The starting design was a nanobody of 118 residues, set against a DUF3247 family protein from Luteimonas.

Target sequence (possibly one domain of the protein): MTRRAQRVCVEPGAIDRMTGLLPLLDEEAHVRVTLEDGRRISGVVLVKPGLQTFLDAAGNEGVNAVVKLDDVDGSGEARSYWLDTFVEVTRYAGTGTDDRIG

Starting nanobody: QVQLQESGGGLVQAGGSLRLSCAASGSILSITSNGWYRQAPGKEREFVAAIYSSGFILYADSVKGRFTISRDNAKNTVYLQMNSLKPEDTAVYYCAVPDPRTGRFGYWGQGTQVTVSS

Structure prediction before any mutation:
Amino acid sequence: MTRRAQRVCVEPGAIDRMTGLLPLLDEEAHVRVTLEDGRRISGVVLVKPGLQTFLDAAGNEGVNAVVKLDDVDGSGEARSYWLDTFVEVTRYAGTGTDDRIG
Amino acid sequence: QVQLQESGGGLVQAGGSLRLSCAASGSILSITSNGWYRQAPGKEREFVAAIYSSGFILYADSVKGRFTISRDNAKNTVYLQMNSLKPEDTAVYYCAVPDPRTGRFGYWGQGTQVTVSS
Repeated sequence: MTRRAQRVCVEPGAIDRMTGLLPLLDEEAHVRVTLEDGRRISGVVLVKPGLQTFLDAAGNEGVNAVVKLDDVDGSGEARSYWLDTFVEVTRYAGTGTDDRIG
Repeated sequence: QVQLQESGGGLVQAGGSLRLSCAASGSILSITSNGWYRQAPGKEREFVAAIYSSGFILYADSVKGRFTISRDNAKNTVYLQMNSLKPEDTAVYYCAVPDPRTGRFGYWGQGTQVTVSS
């Protein structure tokens, strides 16, 4: 039952940043993500992520979220990412379905 | 300058309830994050719950479903309702708000003792 993560956050700055990203990560959203190591990836959100409590390797309790992306970089593969590593998220408007055209 | 005052601690039997309060001066809790930490004798201070400036609420797994954090904007006060208390909840409970220079919880109250007897 105990959830584990390599990193956990409790600092308000980190939590506010992660919380601000959640509205961009709705189920089935097409997203482009910049990771803290500089990589840019794209994929489709499989399930809306939620902040949860985890234990790190040292046993400290804190916050993170697992973000599951499908079709990462067009690969057809699903991969999991830690939300605290996301620096930026940009959401795509689909072709022909953008409400601003109407 | 922020000053925080915790209250509501005390002695309670296992299974009982307490409501902690954190009142602030020099800061408006409705627009800042507020956290509760606790420290048992011989242990490091540990995260319990927080209500963040965005309104997001987070609980440590050990208290989820038993503790509830809430905010009363009219009184500039944050509450921690603690139900189904266990002896392992015994600790000094600290209220905290962020230090804006670091983005971390950095301004602390003096703490309020919670003791849960079996």

Numbering runs sequentially along each chain, without an antibody numbering scheme. Every structure and outcome here was computed, and nothing was measured in a lab.

The nanobody sat against a target helix and the neighbouring strands and loops. Its Ser33 (CDR1), Tyr52 (CDR2), Pro98 and Phe105 (both CDR3) gathered around the target's Pro12, with Tyr52 also reaching Ile15. Further along CDR2, Ser53 hydrogen-bonded to the target's Asp16, Ser54 touched Thr19, Phe56 lay against Thr19 and Leu51, and Leu58 met Val63. In CDR3, Gly103 made a backbone-to-backbone hydrogen bond with the target's Gly13, and Arg104 formed a salt bridge with Glu11. Framework residue Asp61 rested on the target's Thr53.

Each candidate carried mutations in the nanobody and was compared with the baseline, the best design up to that point.

## Candidate 1: Leu58→Phe/Pro98→Gly

With Leu58→Phe in CDR2 and Pro98→Gly in CDR3, predicted affinity rose sharply. Leucine had touched only the target's Val63, whereas the broader phenylalanine ring also reached Val10, Thr53, Glu61 and Gly62. Gly98, lacking a side chain, all but lost contact with Pro12. Elsewhere, the binder's Tyr52 gained the target's Val10, and its Asp61 met the target's Glu61. Wider packing or a freer CDR3 could have contributed, but this comparison could not separate them. Both mutations entered the baseline.

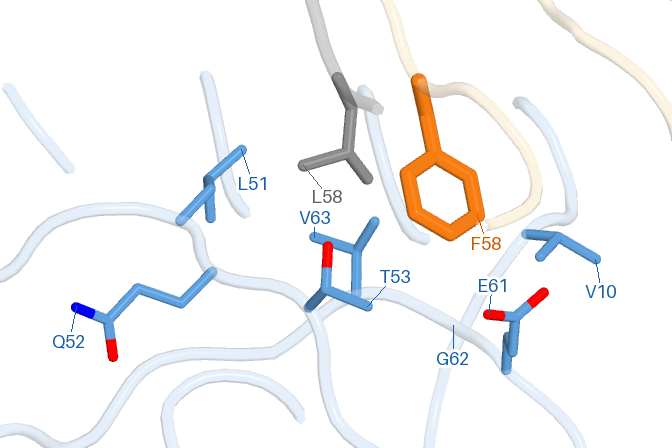
Leu58→Phe, with the old side chain in gray, the new one in orange and target residues, including Val10, Thr53 and Val63, in blue. Dashes in these pictures mark polar contacts in a single prediction; the discussion ignores those that don't recur across predictions.

## Candidate 2: Ser33→Val

Ser33→Val made the modelled interaction much weaker. The small CDR1 serine had rested against the target's Pro12, and with valine the nanobody could no longer be placed reliably. A nonpolar residue might seem to suit a proline surface, but valine is branched close to the backbone and may have crowded the spot.

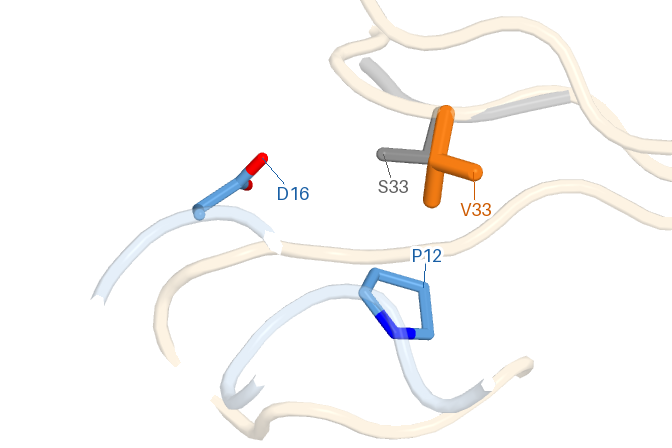
Ser33→Val laid onto the baseline pose, beside the target's Pro12 and Asp16.

## Candidate 3: Ser33→Tyr

Predicted affinity fell steeply with Ser33→Tyr, and no dependable pose emerged. Aromatic rings often stack well on proline, but the binder's Tyr52 and Phe105 already lay against the target's Pro12. There was probably no room for another ring.

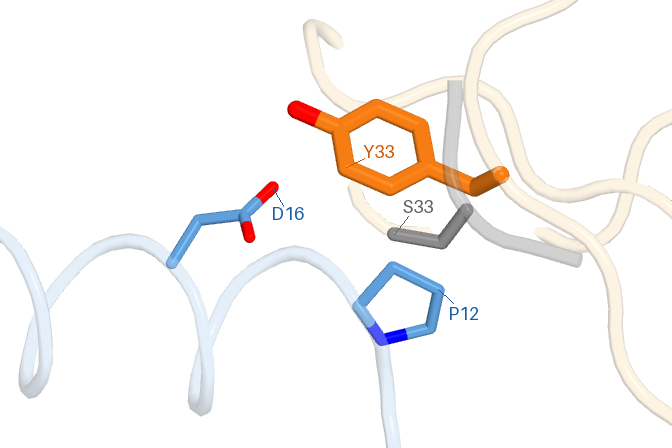
Ser33→Tyr overlaid on the baseline pose, with the target's Pro12 and Asp16.

## Candidate 4: Tyr52→Phe/Ser54→Ile

The CDR2 pair Tyr52→Phe/Ser54→Ile gave far lower predicted affinity. In the baseline, Tyr52 covered the target's Val10, Pro12 and Ile15 and hydrogen-bonded to the Val10 backbone, while Ser54 touched Thr19. Phenylalanine keeps the ring but drops the hydroxyl that presumably made that bond, and isoleucine adds bulk beside the helix. The resulting pose was too uncertain to interpret, and either mutation could have been responsible.

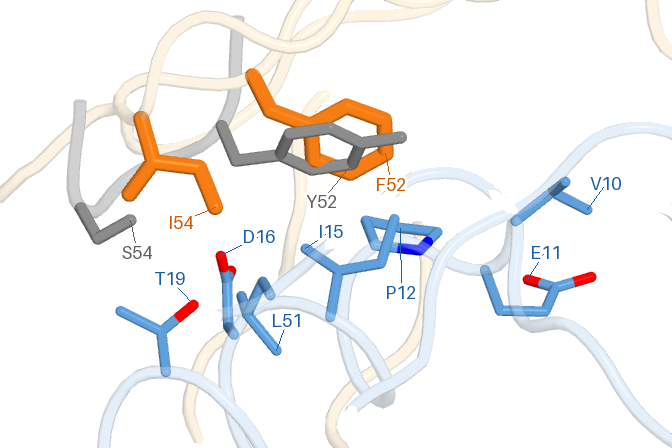
Tyr52→Phe/Ser54→Ile near the target's Val10, Pro12, Ile15 and Thr19.

## Candidate 5: Ser33→Asp/Phe56→Leu

Combining Ser33→Asp with Phe56→Leu was expected to hurt badly. Ser33 had touched the target's Pro12, and in the baseline Phe56 lay on a nonpolar patch formed by Ile15, Leu51 and Val63. The candidate had no trustworthy pose. Aspartate may have put a charge too near the target's Asp16, or leucine may have covered the patch poorly.

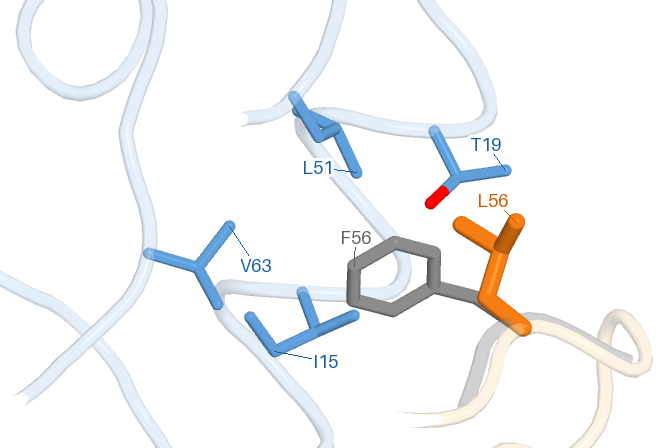
Phe56→Leu laid onto the baseline pose, facing the target's Ile15, Leu51 and Val63.

## Candidate 6: Tyr52→Trp

The modelled interaction became far weaker with Tyr52→Trp, and the nanobody's placement was uncertain. Tryptophan is aromatic and can donate a hydrogen bond, but it is wider and holds its donor in a different place. It probably could not both fit against the target's Pro12 and Ile15 and reach the Val10 backbone as tyrosine had.

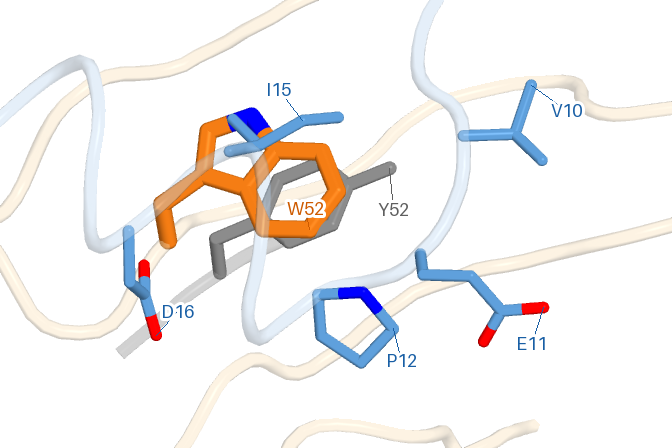
Tyr52→Trp beside the target's Val10, Pro12 and Ile15.

## Candidate 7: Ser33→Arg

Ser33→Arg sent predicted affinity far down. The target's Glu11 and Asp16 might have offered partners for a positive charge, yet no convincing pose replaced the one in which serine touched Pro12. As with valine and tyrosine, excess size was a plausible cause.

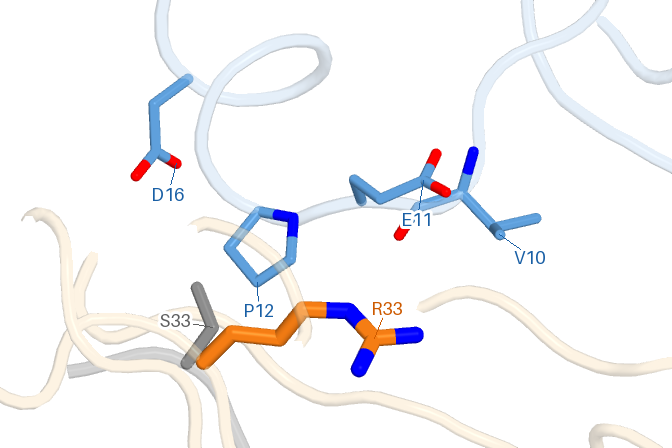
Ser33→Arg superimposed on the baseline pose, with the target's Glu11, Pro12 and Asp16.

## Candidate 8: Tyr52→Gln

Predicted affinity was much lower for Tyr52→Gln, which lacked a well-defined pose. Glutamine can form hydrogen bonds, but its flexible, polar side chain was likely a poor substitute for a flat ring on the target's nonpolar Val10, Pro12 and Ile15.

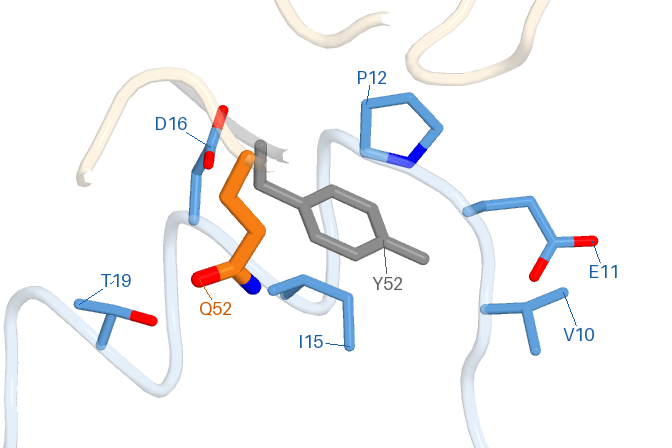
Tyr52→Gln placed on the baseline pose, near the target's Val10, Pro12 and Ile15.

## Candidate 9: Phe56→Asp

Phe56→Asp greatly weakened the modelled interaction and left the binding geometry unresolved. The ring had covered the target's Ile15, Leu51 and Val63. Aspartate is short and costly to strip of water, and those residues offer nothing to balance its charge, which probably explained the loss.

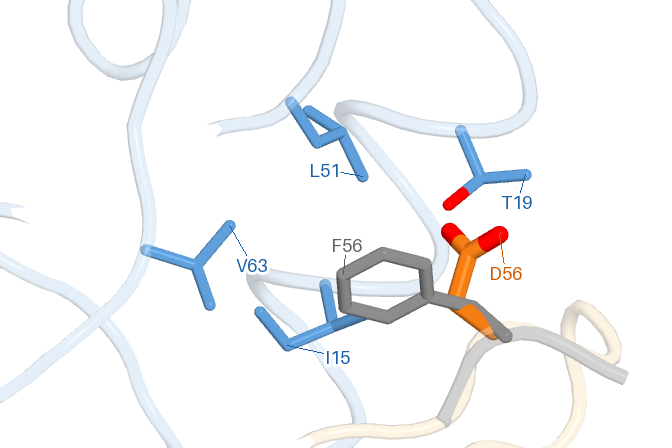
Phe56→Asp laid onto the baseline pose, opposite the target's Ile15, Leu51 and Val63.

## Candidate 10: Tyr52→His

With Tyr52→His, predicted affinity dropped a long way, and no reliable pose was found. Histidine offers both a ring and a hydrogen-bond donor, but it is shorter and more polar than tyrosine. It may have fallen short of the target's Val10 backbone while covering less of Pro12 and Ile15.

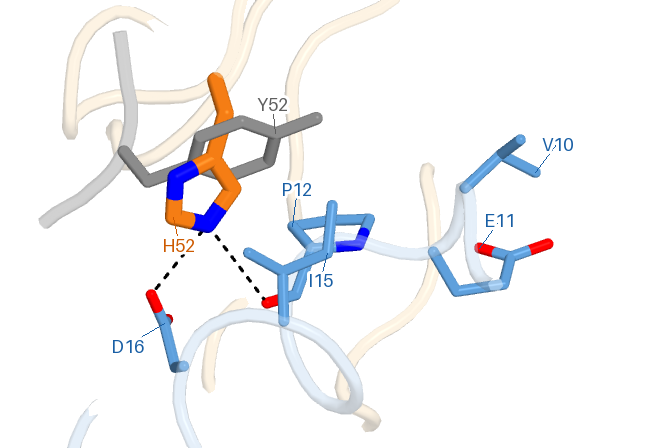
Tyr52→His alongside the target's Val10, Pro12 and Ile15.

## Candidate 11: Phe56→Tyr

Phe56→Tyr made the modelled interaction stronger. The ring kept its contacts with the target's Ile15, Leu51 and Val63 and added one with Thr19. The hydroxyl may have suited the more polar edge of the patch, although no hydrogen bond appeared there. Tyr56 joined the baseline.

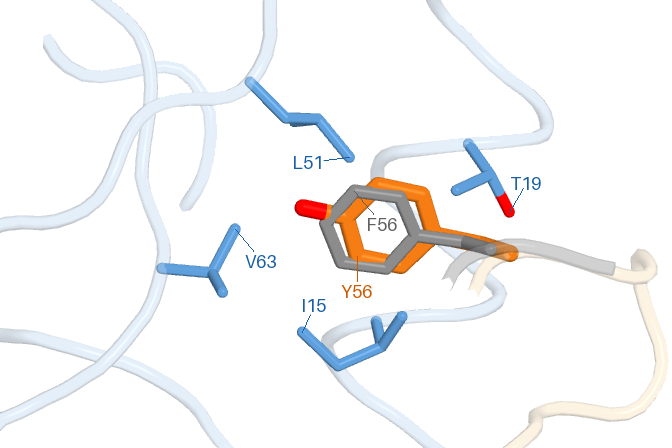
Phe56→Tyr against the target's Ile15, Thr19, Leu51 and Val63.

## Candidate 12: Phe58→Leu

Predicted affinity fell when Phe58→Leu restored the original residue. Phenylalanine had been touching the target's Val10, Thr53, Gly62 and Val63, and leucine kept only Val63. The salt bridge from the binder's Arg104 to the target's Glu11 also disappeared. Since Gly98 stayed in place, this isolated an advantage of phenylalanine over leucine in this baseline, though not its physical cause.

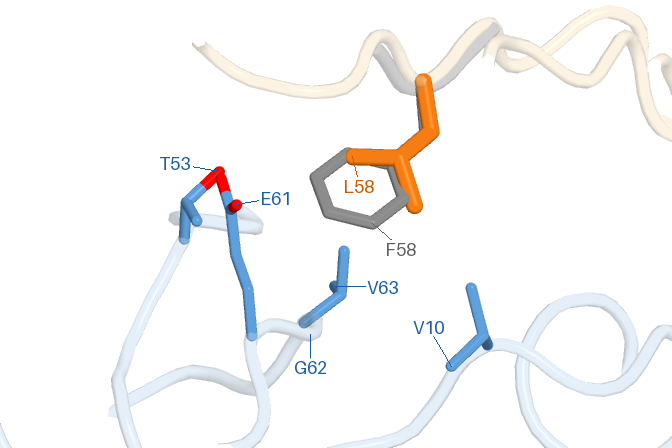
Phe58→Leu with the target's Val10, Thr53, Gly62 and Val63.

## Candidate 13: Phe58→Pro

Phe58→Pro raised predicted affinity. Proline gave up the target's Val10, Thr53 and Gly62 and retained only Val63, just as leucine had, so the contacts did not explain the gain. Proline restricts the backbone and may have held CDR2 in a favorable shape. Pro58 was carried into the baseline.

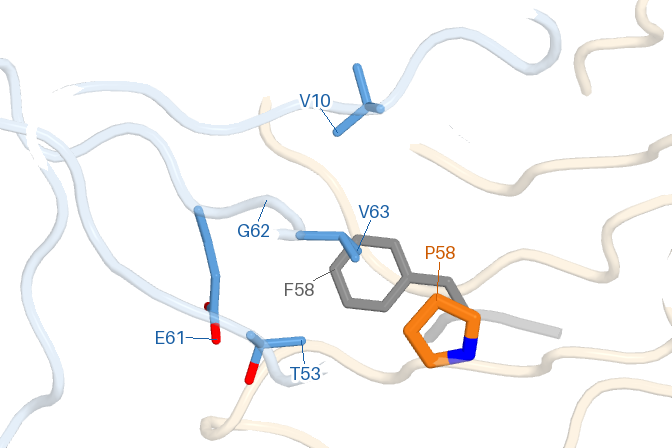
Phe58→Pro near the target's Val10, Thr53, Gly62 and Val63.

## Candidate 14: Ser33→Gly/Tyr52→Asn

Together, Ser33→Gly and Tyr52→Asn were expected to hurt severely, and the complex had no credible pose. Both original residues had touched the target's Pro12, and Tyr52 had also held Val10 and Ile15. Shrinking both probably left that surface poorly covered. Because the other Tyr52 replacements had already fared badly, this said little about glycine at position 33.

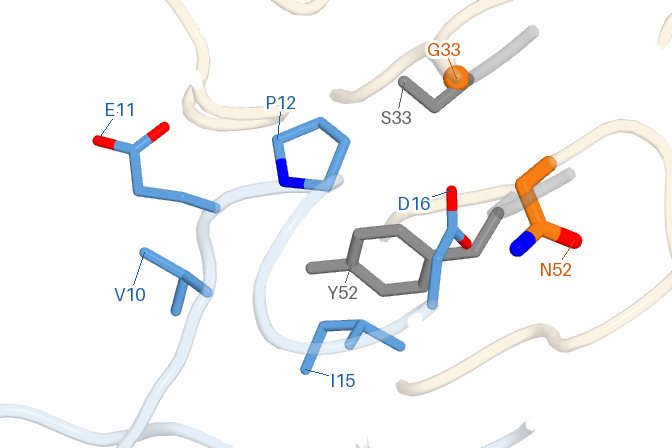
Ser33→Gly/Tyr52→Asn overlaid on the baseline pose, around the target's Val10, Pro12 and Ile15.

## Candidate 15: Tyr56→Val

Predicted affinity was far lower after Tyr56→Val. In this baseline, Tyr56 touched the target's Leu51 and Val63, and valine still touched both. The binder's Asp61 even lost a close, normally unfavorable approach to the target's Glu61. These contacts did not account for the drop, though a small branched side chain may cover the same partners less fully than a ring.

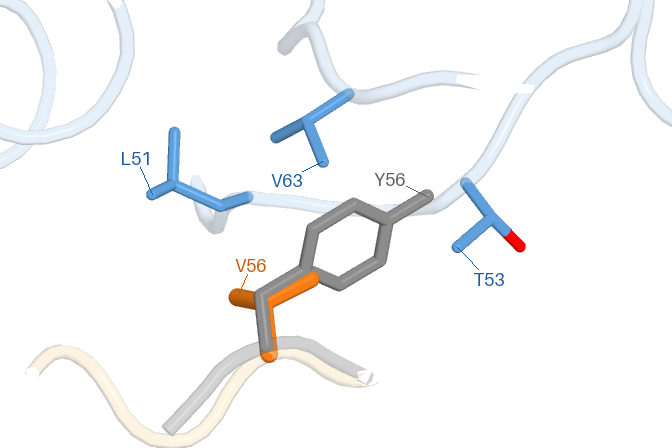
Tyr56→Val, with the old binder laid onto the new pose, by the target's Leu51, Thr53 and Val63.

## Candidate 16: Tyr52→His

Tried again with Tyr56 and Pro58 in place, Tyr52→His once more made the modelled interaction much weaker. Tyrosine had still been bonding to the target's Val10 backbone and covering Val10, Pro12 and Ile15, whereas histidine yielded no settled pose. The gains elsewhere in CDR2 apparently could not make up for losing it.

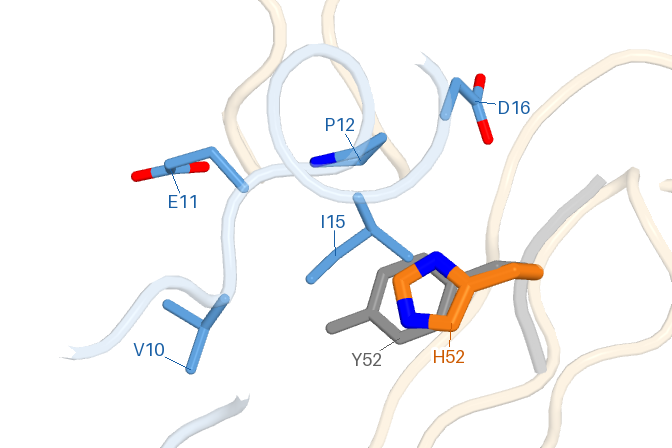
Tyr52→His laid onto the baseline pose, with the target's Val10, Pro12 and Ile15.

## The final design

The best design overall was candidate 13, which differed from the start by Phe56→Tyr/Leu58→Pro/Pro98→Gly.

Final sequence: QVQLQESGGGLVQAGGSLRLSCAASGSILSITSNGWYRQAPGKEREFVAAIYSSGYIPYADSVKGRFTISRDNAKNTVYLQMNSLKPEDTAVYYCAVGDPRTGRFGYWGQGTQVTVSS

Its predicted affinity was far higher than the starting design's, and its interface was modelled with confidence. In the framework, Phe47 touched the target's Val10, while Asp61 formed a salt bridge with Arg3 and a backbone hydrogen bond to the target's Glu61. Like charges remained close in two places: binder Asp61 with target Glu61, and binder Lys64 with target Arg3. In CDR3, Arg104 lay against the target's Glu11 without its original salt bridge, and Phe105 made a backbone hydrogen bond to that residue.

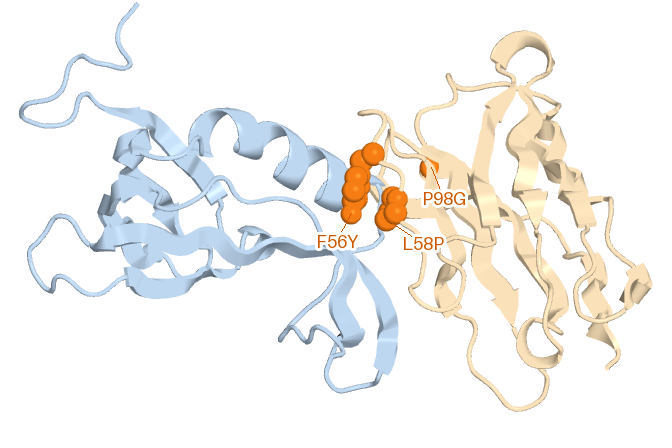
The final complex, with the target in pale blue, the binder in pale orange and the side chains that differ from the start as orange spheres.

## What this target wants

The predictions favored a close fit around the target's Val10, Pro12 and Ile15. Binder position 52 needed tyrosine, probably for its combination of a ring and a hydroxyl able to reach the Val10 backbone. Position 33 did best as the small serine. Valine, tyrosine and arginine each hurt there, while aspartate and glycine were tested only alongside other mutations.

Over the target's Leu51 and Val63, the predictions favored an aromatic ring at binder position 56, with tyrosine ahead of phenylalanine, and argued against aspartate or valine. At position 58, proline beat phenylalanine, which beat leucine, so a wider spread of contacts was not a dependable guide.

Gly98 was retained but never tested alone. The hydrogen bonds from binder Ser53 to target Asp16 and from binder Gly103 to target Gly13 appeared in both the starting and final models, though neither was probed. The clearest things to avoid, by these predictions, were adding bulk at position 33, replacing Tyr52 and giving up the ring at position 56.